A nanobody against the WH1 domain of a Hymenobacter initiator Rep protein

A surface that mixes polar and greasy groups poses a problem for a binder: it must cover the nonpolar atoms while replacing the hydrogen bonds that the polar ones made with water. The site studied here, on an initiator Rep WH1 domain-containing protein from Hymenobacter, was of this kind, with threonine, glutamine, aspartate and leucine spread over strands, loops and short stretches of helix. All structures were modelled, and each effect came from comparing predicted interfaces, with nothing measured in the laboratory.

The target sequence was: MLTKKNTTLNAEHPVLPNDLFVSCPLALEEVEAHLFVMALGCLTNYSQRLTFQLTFGDVLPDMNADDQLVRLDKAQKRLVQPLKYEGLRLGKRFSHRIPLFTEMSIDQDTGLVTGVFNDYLRQFLSDLAAGYAPTQLESLLMRR

The starting nanobody was: EVQLVESGGGLVQAGGSLRLSCVASGITVSRNAFAWYRQPPGNERDWVATIDTGGTRYADSVKGRFTVSRDNAKNTLYLQMNSLEPEDTATYYCWDISRQIWGQGTLVTVSS

Predicted structure:
Amino acid sequence: MLTKKNTTLNAEHPVLPNDLFVSCPLALEEVEAHLFVMALGCLTNYSQRLTFQLTFGDVLPDMNADDQLVRLDKAQKRLVQPLKYEGLRLGKRFSHRIPLFTEMSIDQDTGLVTGVFNDYLRQFLSDLAAGYAPTQLESLLMRR
Amino acid sequence: EVQLVESGGGLVQAGGSLRLSCVASGITVSRNAFAWYRQPPGNERDWVATIDTGGTRYADSVKGRFTVSRDNAKNTLYLQMNSLEPEDTATYYCWDISRQIWGQGTLVTVSS
């Protein structure tokens, strides 16, 4: 019998469950989900800082710059909100809030969306990227 | 493995023109977004231009003088630099934006 030992860093650093978005739907709008999935797709080396960089056209093709900026601004505002994970422990409610990104910026001069994922979520993000095809993950993030 | 190789740099007189090339391998230039950056001697890299599927963007300092284009058959990006000024002296780099991969750079020196 193989016993799986789950090593937690400490009590101050709770881990997000790998099935978080199945059990706690985010109900993201289409552009918000697409931006998240494309940003996640930029992560090729999980041993380094979790940076991403995308153009406006990467996220919103076939759209003029003013419309791109409006939609990206809205998506950024939604995505920088911390994830809220709630549950019960020993019959008591708990609430955990953890940001997905430590920073995200939109630069209208360069036409770039850049940012950094929260390092604490490294394993969670790696598992997420490995567990879903991009279109499947977008659909999951949009669930209500 | 994605690689970007710049070439075409050299010495040119002020007012002259130069075309830089960035040959990509491991990816296609037609479906990906790229940027040109430059690093003047002793300074940090400065953004020059971005090209994606929606078009091009340019730094104010190069607008009207520099043009980015693609040659899909050669899988190559170009930076056409006209009306060069001594302040354009720098090592020029192409950059795969989403994969965050730099080329090795090509030196452009503009003499007065």

Residues were numbered sequentially along each chain, without an antibody numbering scheme. In the starting model, the nanobody's CDR3 lay along the target strand from T51 to T55, while CDR2 and the framework residue W47 met the region around target G57 and the loop from Q108 to T110. Each step made one substitution in the incumbent, the best design up to that point.

The first step changed R to Y at position 57 in CDR2. The arginine had donated a hydrogen bond to the backbone of target Q108 and lain against T110 and G111. Predicted affinity was far lower, and no reliable binding geometry emerged. A rigid aromatic ring probably could not follow the loop and reach its backbone as the flexible arginine had.

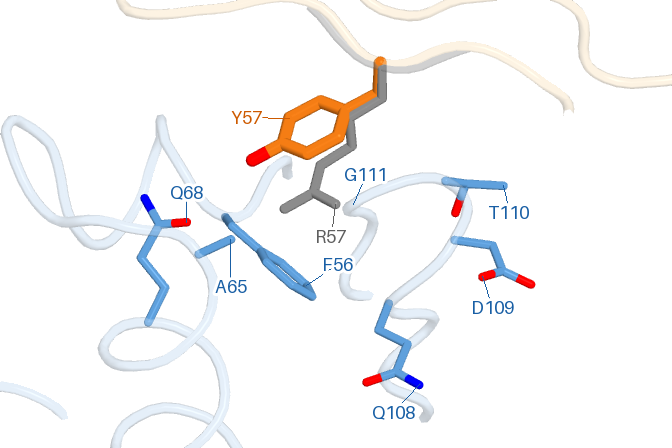
R to Y at position 57, overlaid on the incumbent's pose near target Q108, T110 and G111, with the old side chain gray, the new one orange and target residues blue. The close-ups each come from a single predicted structure, whose polar contacts are dashed; the text counts only contacts that most of the models share.

The next substitution was D to L at position 52, also in CDR2. This aspartate rested against target T55 and hydrogen-bonded both to it and to the backbone of G57. The variant was a much poorer predicted binder, and could not be placed on the target with confidence. Leucine is similar in size but has no polar side-chain atoms, so it would presumably have left those partners unsatisfied.

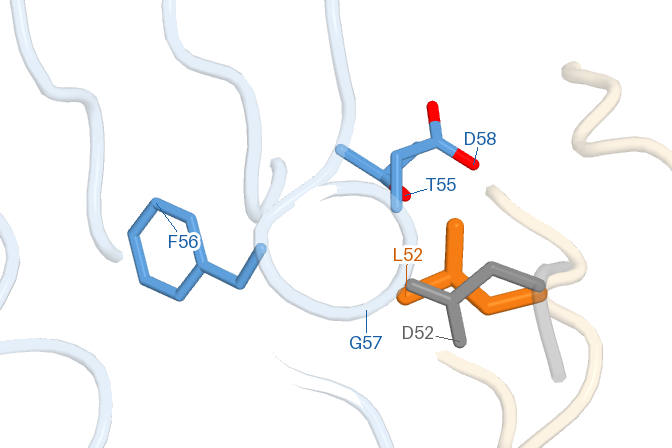
D to L at position 52, overlaid on the incumbent's pose beside target T55 and G57.

In CDR3, I was changed to Q at position 97, where the isoleucine nestled against target Q53, L54, T55 and L112. The result was expected to be a far weaker binder, and its position on the target was uncertain. A polar amide seemed ill suited to a spot lined in part by leucines.

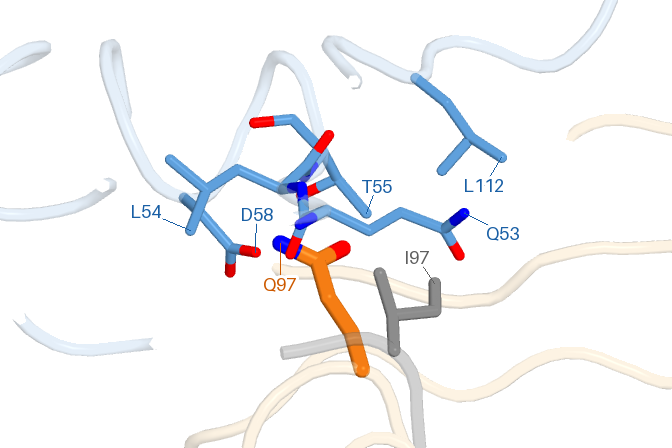
I to Q at position 97, overlaid on the incumbent's pose among target Q53, L54, T55 and L112.

The same isoleucine, with the same neighbours, was then replaced by the substitution I to E at position 97. Predicted affinity was again much lower, with no dependable pose. Burying a carboxylate against L54 and L112 would be costly, and the target's nearby D58 may have added repulsion.

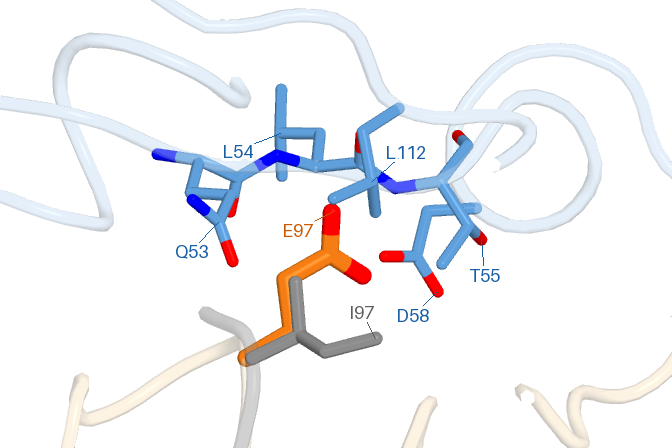
I to E at position 97, overlaid on the incumbent's pose near target L54, D58 and L112.

The following step, D to N at position 52, altered the aspartate that bonded to target T55 and G57. This made a far poorer predicted binder, for which no convincing complex was found. Asparagine keeps the shape of aspartate but loses the charge and swaps an acceptor oxygen for a donor group, which suggested that the carboxylate itself mattered.

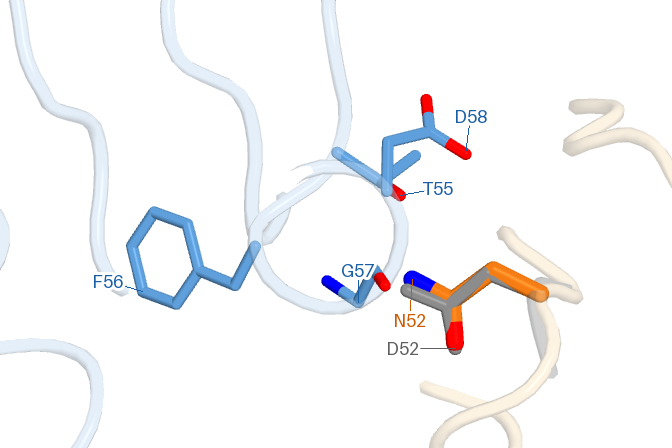
D to N at position 52, overlaid on the incumbent's pose beside target T55, F56 and G57.

Position 98 in CDR3 was changed from S to D. The serine had only grazed target C42, Q53 and L54. The design was expected to be a much weaker binder, and its docking was unresolved. Since serine offered little contact to lose, the likelier cause was the added negative charge, close to target D58 and to nonpolar side chains.

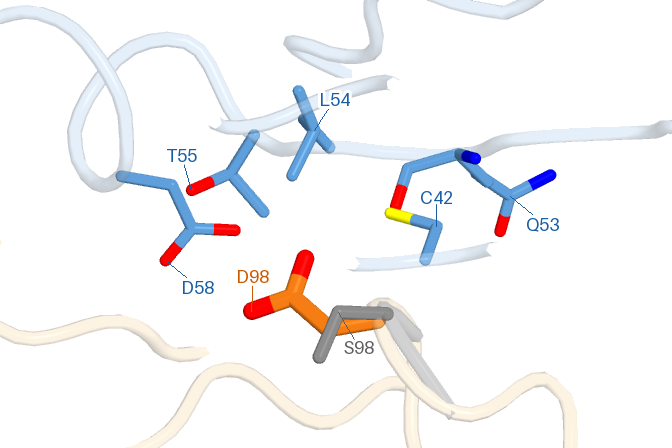
S to D at position 98, overlaid on the incumbent's pose near target C42, L54 and D58.

That lightly engaged serine was next changed from S to R at position 98. Predicted affinity was higher, and the variant became the incumbent. The arginine packed against target C42 and L54, and the nanobody's W95 gained packing against Q53. The long side chain plausibly reached surface that serine could not, while its positive charge may have suited the neighbourhood of D58.

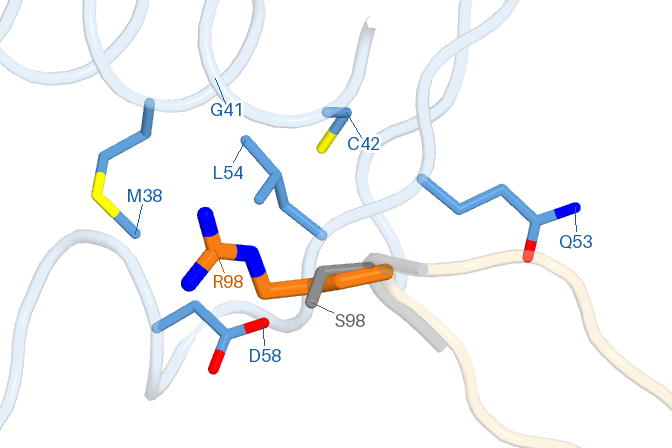
S to R at position 98, with target M38, C42, L54 and D58.

The new arginine, lying on target C42 and L54, was then changed from R to L at position 98. This was a much poorer predicted binder, so arginine stayed. Leucine touched C42 but not L54, and the nanobody's R57 lost a contact it had been making with target F56. Nonpolar character alone was apparently insufficient here, pointing to a need for reach, positive charge or both.

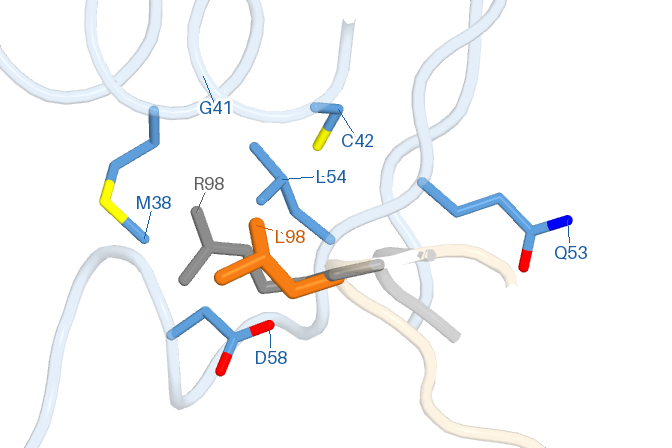
R to L at position 98, with target C42, Q53, L54 and D58.

Back in CDR2, D was changed to Q at position 52, the partner of target T55 and the G57 backbone. Predicted affinity was far lower. Yet glutamine kept the hydrogen bonds and packing of the aspartate, and only the contact between nanobody A33 and target T55 disappeared. The contacts did not explain so large a drop, although the missing charge or extra length might have contributed.

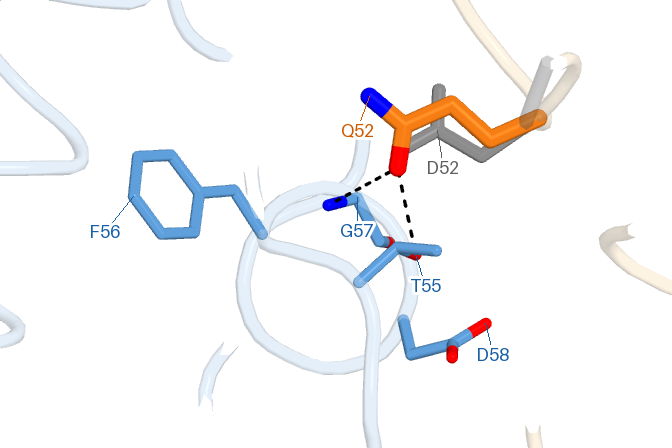
D to Q at position 52, with target T55, F56, G57 and D58.

Another substitution of the aspartate facing T55 and G57 was D to F at position 52. The variant was expected to be a far weaker binder and yielded no trustworthy pose. A bulky ring with neither charge nor hydrogen-bonding groups probably fitted this polar spot badly.

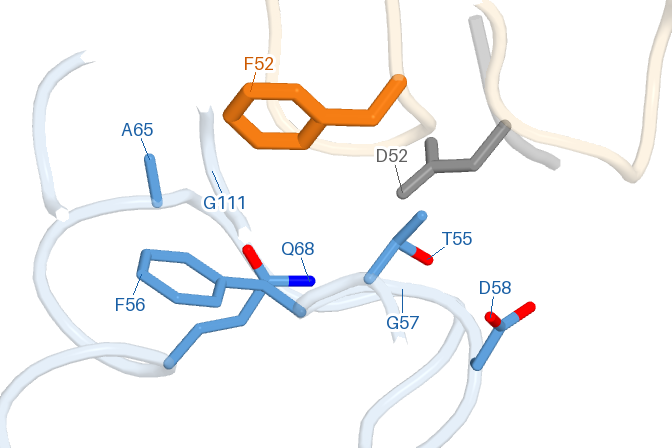
D to F at position 52, near target T55, F56, G57 and Q68.

Further along CDR2, G was changed to V at position 54, where the glycine had made no consistent contact with the target. The outcome was a better predicted binder, which became the incumbent and retained R98. Valine rested on target P61, and this pairing of small nonpolar groups was the likely source of the gain. Nanobody A33 lost its packing on T55, and W95 its packing on Q53, so neither contact appeared indispensable.

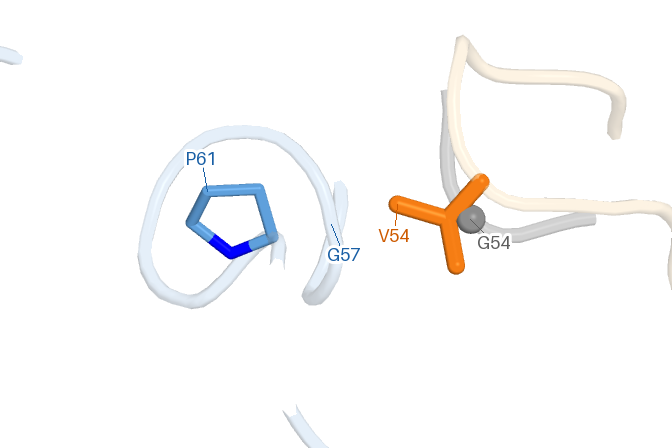
G to V at position 54, with target G57 and P61.

The next step made the substitution I to R at position 97, removing the isoleucine from among target Q53, L54, T55 and L112. Predicted affinity was much lower, and the placement of the nanobody was uncertain. Arginine had helped one position along, but here its charged end presumably sat poorly in a partly nonpolar niche.

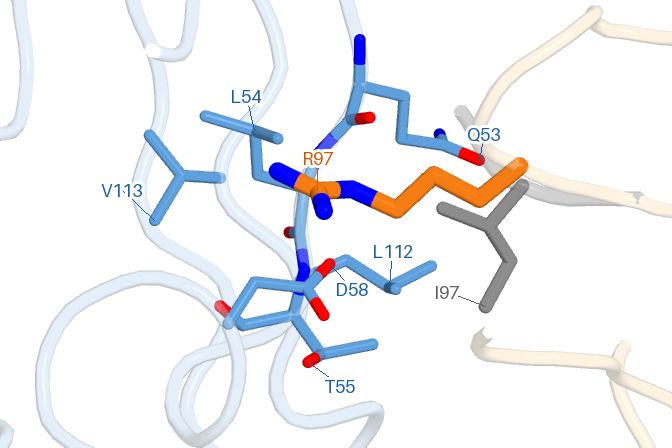
I to R at position 97, overlaid on the incumbent's pose near target L54, T55, L112 and V113.

Arginine was also introduced as D to R at position 52, in place of the carboxylate bonded to target T55 and G57. A far poorer predicted binder resulted, without a credible pose. The reversed charge and longer side chain probably left it unable to accept the hydrogen bonds that aspartate had.

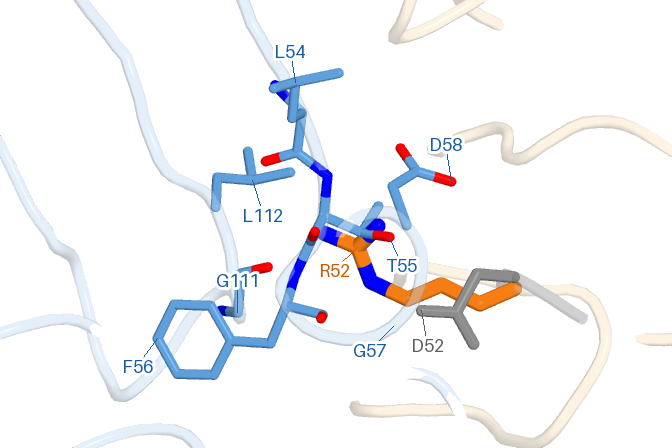
D to R at position 52, overlaid on the incumbent's pose near target T55, G57 and D58.

In CDR3, Q was then changed to N at position 100. The glutamine had packed against target T51 and hydrogen-bonded to both its side chain and its backbone. This design was expected to be a stronger binder, and it became the incumbent, keeping R98 and V54. Asparagine left T51 and lay against Q53 instead. Nanobody I97 gained a backbone hydrogen bond to Q53, W95 traded its hydrogen bond to Q53 for packing, and R98 exchanged contact with target C42 for M38. The shorter side chain may have let CDR3 settle against the strand in a way that outweighed the lost bonds.

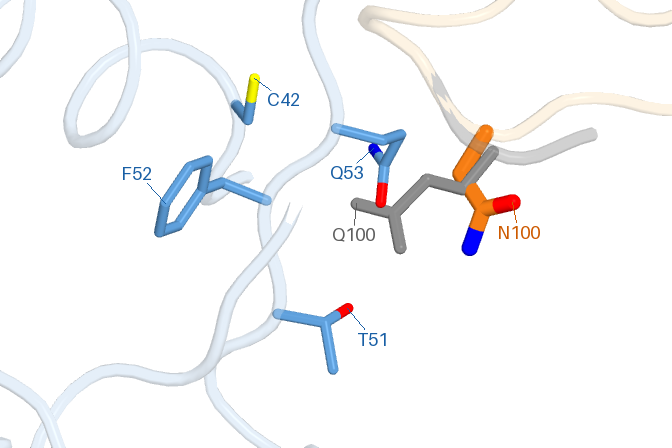
Q to N at position 100, with target T51, F52 and Q53.

The substitution I to N at position 97 followed. By then the isoleucine packed against target Q53, L54 and L112, and its backbone bonded to Q53. Predicted affinity was far lower, and no well-defined complex formed in the model. The backbone bond remained chemically possible, so the loss of nonpolar packing was the likelier cause.

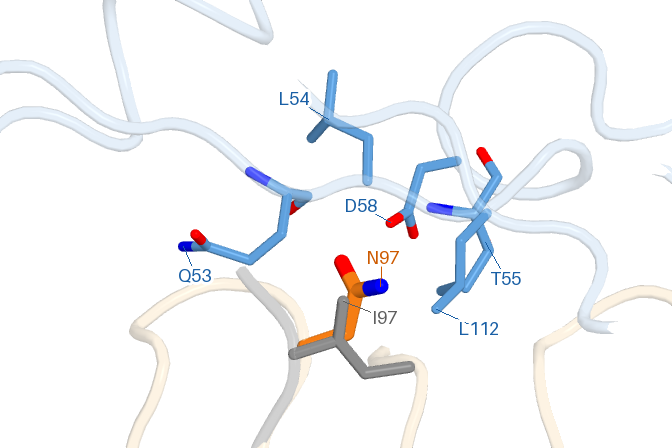
I to N at position 97, overlaid on the incumbent's pose among target Q53, L54 and L112.

The best design overall therefore carried G to V at position 54, S to R at position 98 and Q to N at position 100. It was a far better predicted binder than the start, with a confidently modelled interface in which R98 lay against target M38, L54 and D58 and made a backbone hydrogen bond to Q53.

Its sequence was: EVQLVESGGGLVQAGGSLRLSCVASGITVSRNAFAWYRQPPGNERDWVATIDTVGTRYADSVKGRFTVSRDNAKNTLYLQMNSLEPEDTATYYCWDIRRNIWGQGTLVTVSS

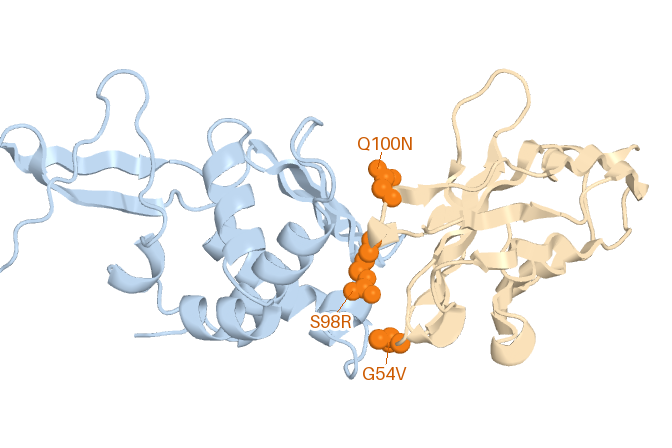
The final complex, with the target pale blue, the nanobody pale orange and the side chains that differ from the start shown as orange spheres.

For this target, the predictions favored a binder anchored by aspartate at position 52, facing target T55 and G57, and by isoleucine at position 97, against target L54 and L112. They favored arginine over tyrosine at position 57 along the target's Q108 to G111 segment, and a long, positively charged side chain at position 98 near M38, L54 and D58. A small nonpolar residue at position 54 to cover target P61 and a short amide at position 100 beside Q53 each raised predicted affinity. Nanobody A33, W47, T50 and W95 also lay in the interface but were never varied. The changes to avoid were any tested replacement of the carboxylate at 52, even by an amide; polar or charged residues at 97, where other nonpolar ones went untested; and aspartate or leucine at 98.